# Editing a minibinder against a Bacteroidota transcriptional repressor

The target is a transcriptional repressor from Bacteroidota.

Target sequence: MEHKVLSLSDFDLRPTPCRIEVLSLLQSHEYALSQGDIEQELSNQFDRVTVYRTLKSFLSQGLIHKVLDDIGGIKYALCKELCHQGGHAHQHDHVHFKCDQCGQTTCLELVHIPSINLPANFTKKESNLLIQGICNLCNQP

Starting minibinder: SNFSREMVEKVADEVVRWLRENGMPVDDYTRRLIYRLIALADPEDYKTAEELAEDIKDEIRFLLGQ

Predicted structure:
């Protein structure tokens, strides 16, 4: 299974050194990373605010999303199949799986949140579903 | 950062006013922080002083844990 290579230009993001490095790092991992993880993996070469601005710009343009996590704080994962230009809506429904053995949280891109009927005058902007259990790698006999 | 002097002063004044309106200290550390955050910003990302000032307010909250 091949991973799609994402580029900053596809999301209207001008390349900066920090944006290039953070995108590369996120593409090299199959699990979500916190800002602290990102800073450490980049050998703290960027000011904390520069990393914060980078992540904020990635969120704003739909390149990444926040991972629902009630234990380890906020983590970030790439959004696959996003279209920013041409009137396409962002993907706003995210399914994440947290493995109780390895502790990693992954985005399940092919899994869909069931359709939910909201009361009148409620407007959905996004849905998040966190599933906890044992991942395929940890489930090996 | 290569923001004009006029831009830098306008942003700094706006952030200082915001700090005062929200009961936050305006001391030498905070003033130096404002200028550092302006210096870290890329002029190509901001068209107006207001855009940069709003980001700096958000970043101050992030740095101070508020």
């Amino acid at each position: 299974m091949e991973h799609k290579v994402l580029s900053l230009s596809d999301f209207d993001l001008r390349p900066t050194p920090c944006r290039i490095e953070v995108l590369s790092l996120l593409q090299s991992h199959e699990y979500a990373l916190s800002q602290g993880d990102i800073e450490q993996e980049l050998s703290n070469q960027f000011d904390r605010v520069t990393v914060y601005r980078t992540l904020k710009s990635f969120l704003s343009q739909g390149l990444i999303h926040k991972v629902l996590d009630d234990i380890g704080g906020i983590k970030y994962a790439l959004c696959k199949e996003l279209c920013h230009q041409g009137g396409h809506a962002h993907q706003h429904d995210h399914v994440h799986f947290k493995c109780d053995q390895c502790g990693q949280t992954t985005c399940l891109e092919l899994v869909h949140i069931p359709s939910i009927n909201l009361p009148a005058n409620f407007t959905k902007k996004e849905s998040n579903l966190l599933i906890q259990g044992i991942c395929n790698l940890c489930n090996q006999p | 950062s290569n923001f004009s002097r006029e831009m830098v002063e306008k942003v700094a004044d706006e952030v200082v006013r915001w700090l005062r309106e929200n009961g936050m200290p305006v001391d030498d550390y905070t003033r130096r922080l404002i200028y550092r955050l302006i210096a870290l910003a890329d002029p190509e990302d901001y068209k107006t002083a207001e855009e940069l000032a709003e980001d700096i307010k958000d970043e101050i909250r992030f740095l101070l844990g508020q």

Every structure and outcome here is a computed prediction, and none has been checked by experiment.

## 1. R36Y and E59V

The mutant carrying R36Y and E59V scores above the starting sequence and becomes the working design. On the binder's second helix, Tyr36 hydrogen-bonds to target Asp47, where Arg36 made a salt bridge. On the third helix, Val59 keeps the old glutamate's packing against target Val49, Tyr52 and Arg53 but gives up its salt bridge to Arg53. Binder Asp55 now pairs with that arginine, while binder Leu40 trades a backbone hydrogen bond to it for contact with Val49. A more hydrophobic patch around Val49 may explain the gain, though neither edit is tested alone.

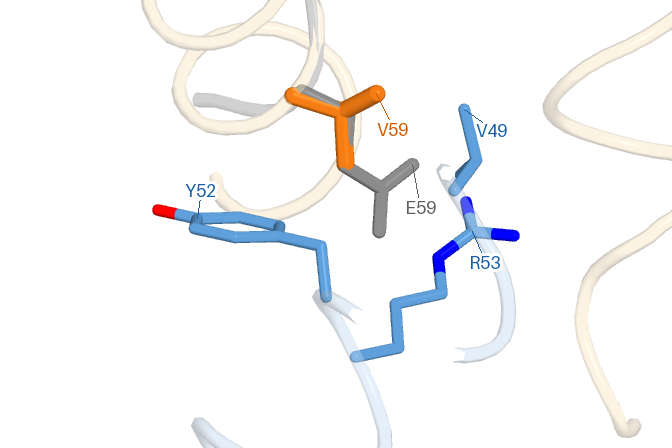
E59V beside target Val49, Tyr52 and Arg53, with the old side chain in gray, the new one in orange and target residues in blue. Only one of the repeated predictions is pictured each time, with dashes for its possible hydrogen bonds; the description keeps to bonds found in a majority of the models.

## 2. A41D and D45E

With A41D and D45E, both in the loop between the second and third helices, predicted affinity is far lower than the working design's. Asp41 forms a salt bridge with target Arg53, which alanine only grazed. However, Glu45 holds target Arg14 without reaching Arg19 as the aspartate did, and binder Leu40 comes off target Asp47. The new charge pair may pull the loop out of position. Neither edit is kept.

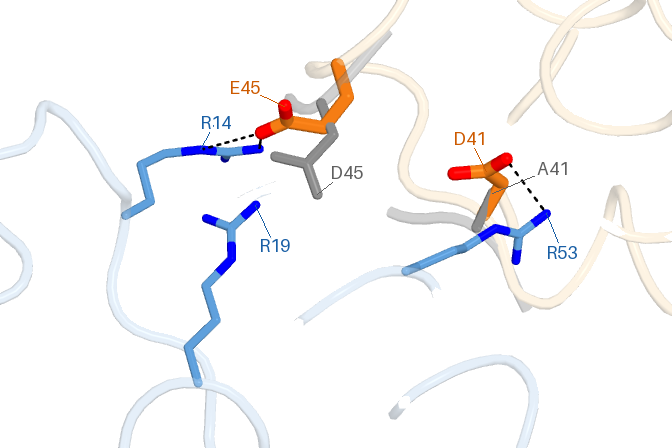
D45E and A41D with target Arg14, Arg19 and Arg53.

## 3. Y36R and D58Y

Combining Y36R with D58Y is computed to be strongly unfavorable, so the working design stands. The mutant has no reliably predicted pose, leaving only the old contacts to reason from. On the third helix, Asp58 packs against and hydrogen-bonds to target Tyr52 while pairing with target Lys56, a combination that a bulky, neutral tyrosine cannot reproduce. Since Arg36 paired with target Asp47 in the starting binder, D58Y is the likelier cause.

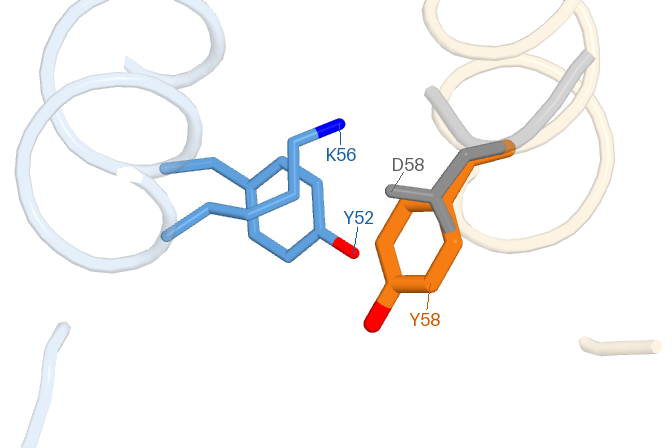
D58Y laid onto the earlier design's pose, near target Tyr52 and Lys56.

## 4. D13A, D45E and F62W

Predicted affinity is higher with D13A, D45E and F62W, and all three enter the working design. On the third helix, Phe62 rested against target Gln35 and Tyr52, and the larger Trp62 also covers Arg48 and Val49. In exchange, binder Leu63 leaves Val49 and binder Val59 leaves target Arg53.

This time Glu45 keeps the salt bridges to target Arg14 and Arg19, which casts suspicion on A41D in mutant 2. Ala13, on the first helix, makes no steady target contact, and neither did Asp13. The broad indole ring is a plausible source of the gain, but its effect is not isolated.

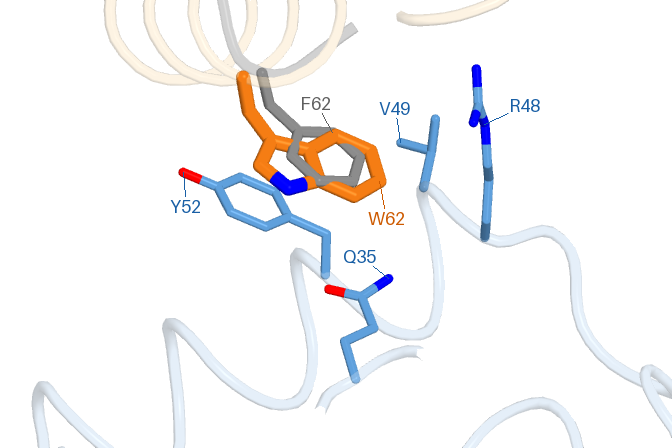
F62W among target Gln35, Arg48, Val49 and Tyr52.

## 5. L40F, A41E and D42Q

The mutant with L40F, A41E and D42Q scores far below the new working design. Leu40 sat against target Asp47 and Val49, whereas Phe40 only brushes Thr50. Neutral Gln42 loses the aspartate's salt bridge to target Arg14, and binder Glu45 swaps its own for a hydrogen bond to that residue's backbone. Glu41 does pair with target Arg53, but apparently cannot make up for the lost packing and the loosened hold on Arg14.

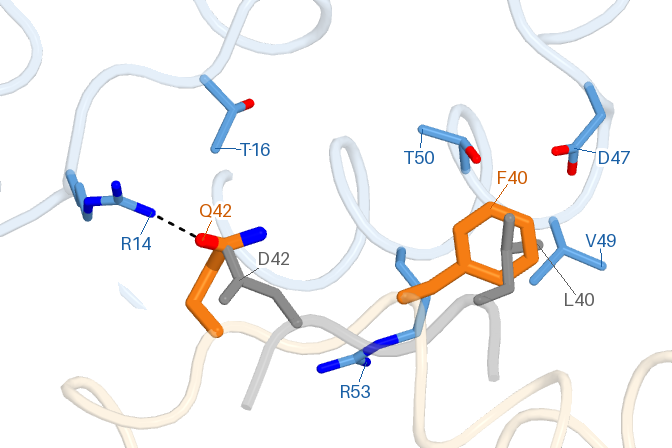
L40F and D42Q with target Arg14, Thr16, Asp47, Val49, Thr50 and Arg53.

## 6. L37Q, E44D and D55E

Together, L37Q, E44D and D55E are computed to be highly unfavorable. On the second helix, polar Gln37 hydrogen-bonds to target Arg53 but lacks leucine's packing against Val49, and binder Leu40 loses its packing too. In the loop, the shorter Asp44 no longer reaches target Arg14, and binder Glu45 also stops pairing with it. Glu55 preserves the salt bridges to target Arg53 and Lys56, so the other two edits look more responsible.

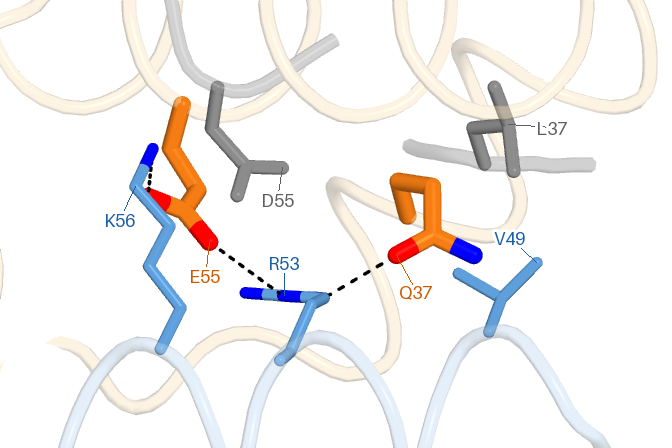
D55E and L37Q alongside target Val49, Arg53 and Lys56.

## 7. E44A and E45L

E44A and E45L leave predicted affinity much lower, and no dependable pose emerges. In the working design, both loop glutamates pair with target Arg14, and Glu45 also pairs with Arg19. Alanine and leucine offer no negative charge to these arginines, which probably deprives the loop of its anchor.

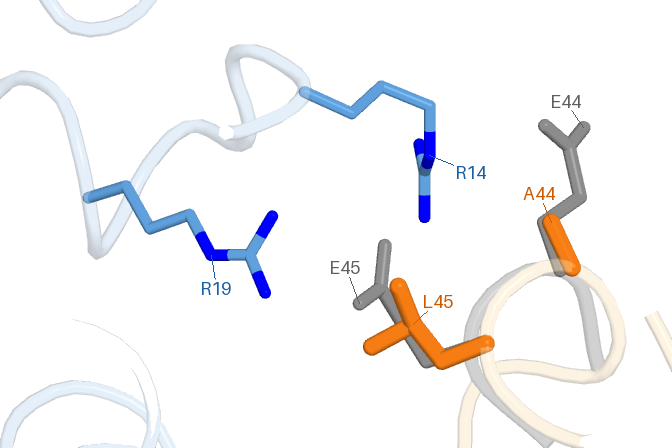
E45L and E44A placed on the earlier design's pose, with target Arg14 and Arg19.

## 8. Y36F, L37M and L52K

With Y36F, L37M and L52K, the binder scores well below the working design. Phe36 lacks the hydroxyl that bonded to target Asp47, and Met37 only skims target Val49 and Arg53, which leucine engaged. Binder position 52, on the third helix, had no steady contact and now places a positive lysine near Arg53.

The loop rearranges as well: binder Asp42 switches from target Arg14 to Arg53, and binder Pro43 settles against target Thr16 and Arg19. With binder Leu40 also losing its packing, both a loosened second helix and charge repulsion could contribute.

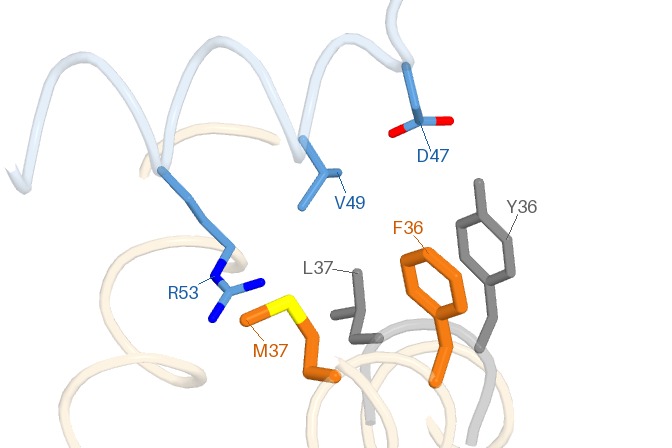
L37M and Y36F near target Asp47, Val49 and Arg53.

## 9. D58N and V59M

The third-helix pair D58N and V59M is computed to be very unfavorable, and the binder cannot be placed with confidence. Asparagine removes the charge that Asp58 offered target Lys56. Methionine is longer than Val59 and might crowd the spot against target Val49 and Tyr52, although the starting glutamate fit there. Without a trustworthy pose, both explanations remain guesses.

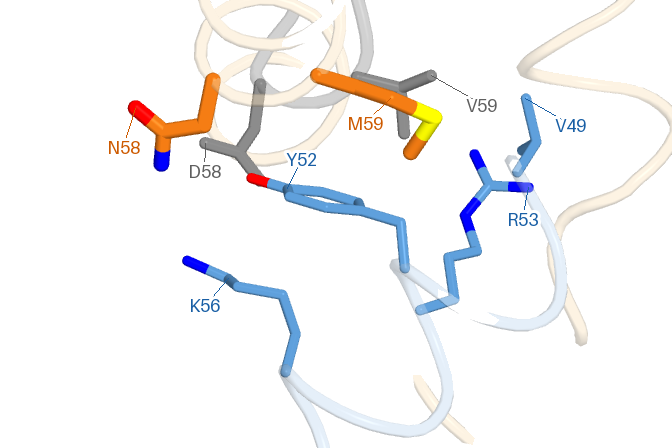
V59M and D58N with target Val49, Tyr52, Arg53 and Lys56.

## 10. L40M, E44D and D58N

Predicted affinity is far lower for L40M, E44D and D58N. Met40 makes only glancing contacts in place of leucine's packing against target Asp47 and Val49. Asn58 retains just a backbone hydrogen bond with target Tyr52, losing its packing there and its salt bridge to Lys56. Binder Asp55 also lets go of Lys56, and binder Tyr36 of Asp47. Here Asp44 keeps the glutamate's contacts with target Arg14, which points toward positions 40 and 58.

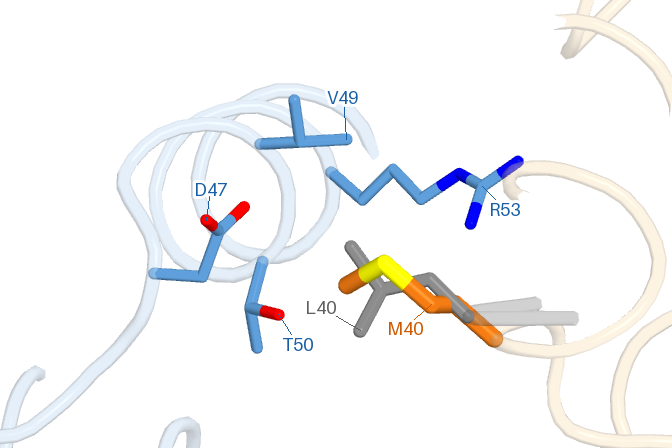
L40M beside target Asp47, Val49, Thr50 and Arg53.

## 11. E6R, Y36R and E45D

The mutant with E6R, Y36R and E45D scores about level with the working design and is not adopted. Position 6, on the first helix, has no steady target contact either way. Arg36 replaces tyrosine's hydrogen bond to target Asp47 with a salt bridge, and Asp45 pairs with target Arg14 and Arg19 just as glutamate does. Binder Leu40 slips off target Val49, but positions 36 and 45 seem to tolerate swaps that keep their partners.

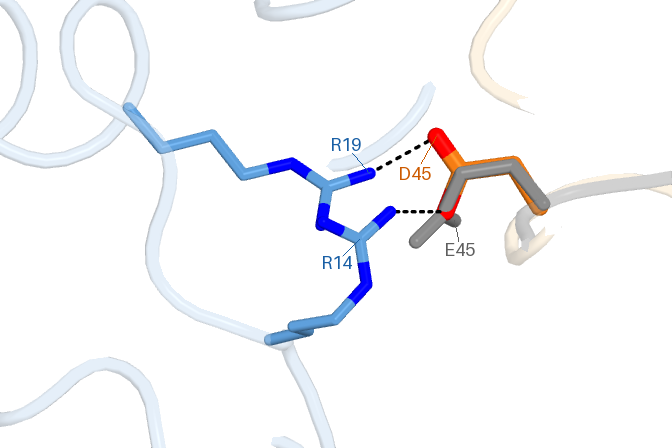
E45D with target Arg14 and Arg19.

## 12. E45P and L52F

Introducing E45P and L52F is computed to be strongly unfavorable. Pro45 hardly meets target Arg14 and cannot make the glutamate's salt bridges to it or to Arg19. Binder Asp42 loses Arg14 too, although binder Pro43 gains packing and a backbone hydrogen bond there. Binder Phe52, like the leucine before it, has no steady contact, so the loop's lost charge and more constrained backbone are the likelier causes.

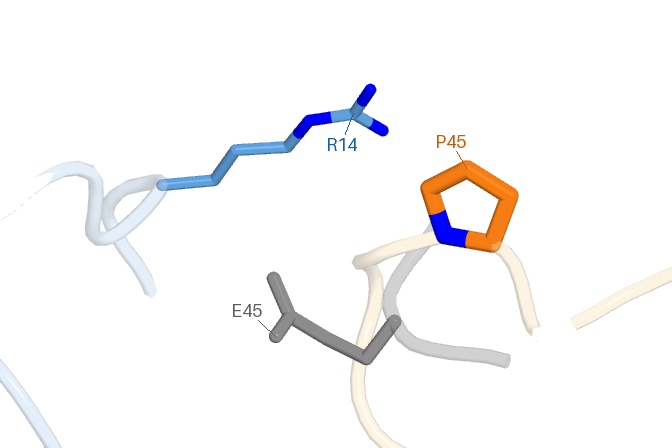
E45P near target Arg14, with the old binder laid onto the new pose.

## 13. L37M, E45Q and Y46S

L37M, E45Q and Y46S give a much lower predicted affinity and no reliable pose. Glutamine has nearly the shape of Glu45 but lacks its charge for target Arg14 and Arg19. The mutant also replaces Leu37, which lay against target Val49, and the loop's Tyr46, which lightly touched target Arg53. The result fits a need for an acid at position 45 without proving it.

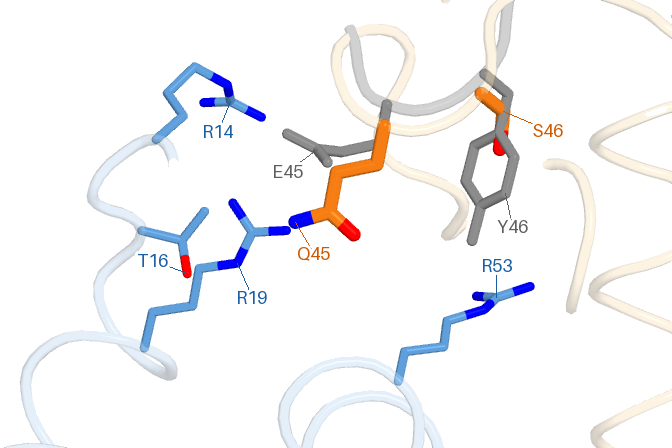
E45Q and Y46S overlaid on the earlier design's pose, with target Arg14, Thr16, Arg19 and Arg53.

## 14. A41E and E44K

With the loop edits A41E and E44K, the mutant scores below the working design. Lys44 still lies against target Arg14, but a like charge replaces the salt bridge. Glu41 pairs with target Arg53, which also gains contacts from binder Tyr46, Asp55 and Val59 while losing its backbone hydrogen bond with binder Leu37. Meanwhile Asp55 releases target Lys56, and binder Leu40 leaves target Asp47. Again, extra contact with Arg53 does not seem to repay losses elsewhere.

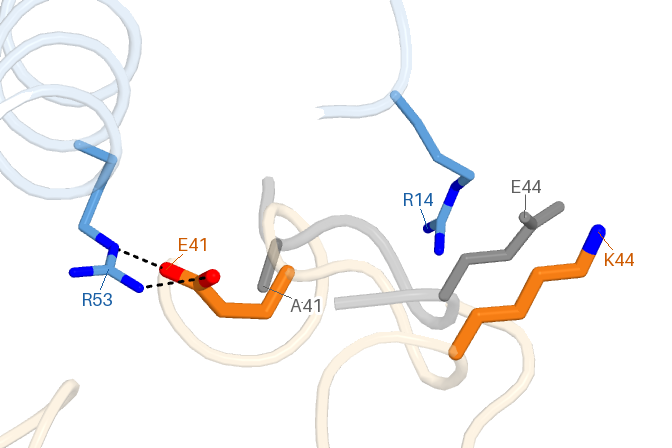
E44K and A41E beside target Arg14 and Arg53.

## 15. L40D, D55Y and Q66I

The combination of L40D, D55Y and Q66I is computed to be highly unfavorable, and its placement on the target is uncertain. In the old pose, Asp40 would put a negative charge beside target Asp47 and hydrophobic Val49, while Tyr55 would forfeit the salt bridges to target Arg53 and Lys56. Either seems more costly than replacing the terminal Gln66, which only brushed target Arg48.

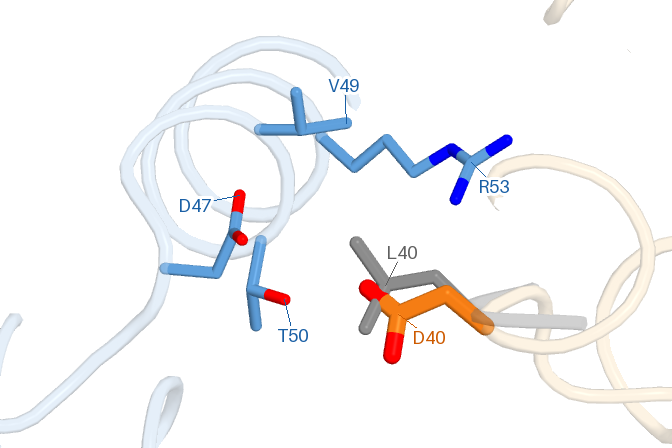
L40D set onto the earlier design's pose, among target Asp47, Val49, Thr50 and Arg53.

## 16. D42E and E45K

For D42E and E45K, predicted affinity is far lower, with no convincing pose. Glu42 conserves the charge that paired with target Arg14, though on a longer arm. Lys45 reverses the charge facing target Arg14 and Arg19, making repulsion the more natural explanation.

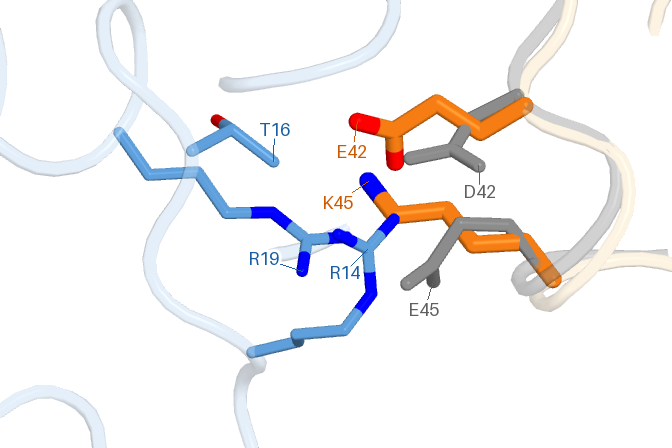
D42E and E45K on the earlier design's pose, with target Arg14, Thr16 and Arg19.

## 17. L40F, L52Y and Q66S

The mutant carrying L40F, L52Y and Q66S scores far below the working design. Phe40 gives up leucine's packing against target Asp47 and Val49 and merely grazes Arg53. The binder's new Tyr52 has no steady contact, and Ser66 touches target Arg48 as lightly as glutamine did. Together with mutant 5, this suggests that an aromatic ring fits poorly at position 40.

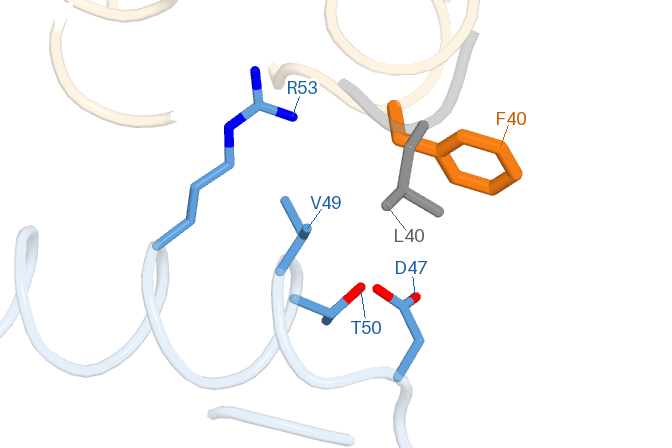
L40F with target Asp47, Val49, Thr50 and Arg53.

## 18. Y46V and Q66E

Y46V with Q66E is computed to be unfavorable and is not kept. Glu66 gains a salt bridge to target Arg48, while Val46 loses only tyrosine's faint contact with target Arg53. These contacts do not explain the drop. Perhaps Tyr46 helps support the binder's own loop.

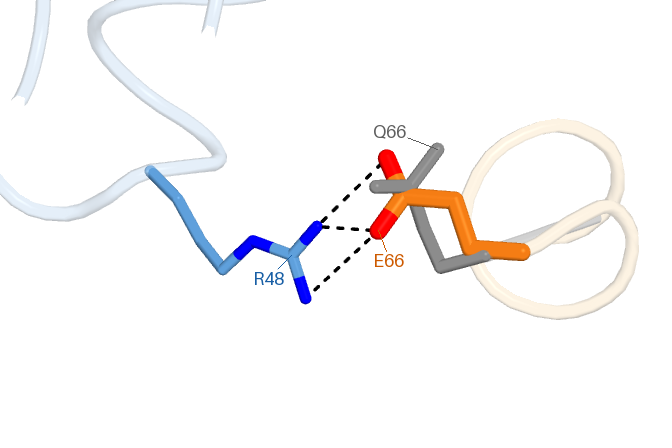
Q66E next to target Arg48.

## The best design

Mutant 4 is the best overall, with a predicted affinity far higher than the starting binder's and a confidently modelled interface. It carries R36Y and E59V from the first mutant, plus D13A, D45E and F62W.

Final sequence: SNFSREMVEKVAAEVVRWLRENGMPVDDYTRRLIYYLIALADPEEYKTAEELAEDIKDVIRWLLGQ

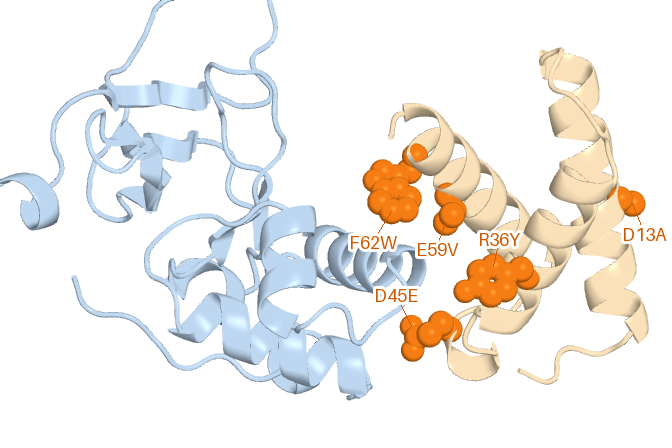
The whole final complex, with the target in pale blue, the binder in pale orange and side chains that differ from the start as orange spheres.

## What this target wants from a binder

The predictions favor a hydrophobic center flanked by acids, though the edits came in groups and each position's preference is an inference. Binder Leu37, Leu40, Val59 and Trp62 gather around target Val49, with the last two also covering target Tyr52. The favored set is leucine at 37 and 40, a compact nonpolar residue at 59 and a large aromatic at 62. Every mutant that replaces either leucine scores far lower, even with methionine.

On one flank, acids at binder positions 42, 44 and 45 meet target Arg14, and position 45 also reaches Arg19. Aspartate and glutamate can both serve at 45, while the best design keeps Asp42 and Glu44. On the other flank, binder Asp55 pairs with target Arg53 and Lys56, and binder Asp58 engages target Tyr52 and Lys56. Binder position 36 suits a hydrogen-bond donor for target Asp47, either tyrosine or arginine.

The predictions argue against neutralizing or reversing those acids, or placing a positive charge near target Arg53. They also give no support to adding acids at binder positions 41 or 66, where new salt bridges form but predicted affinity still falls.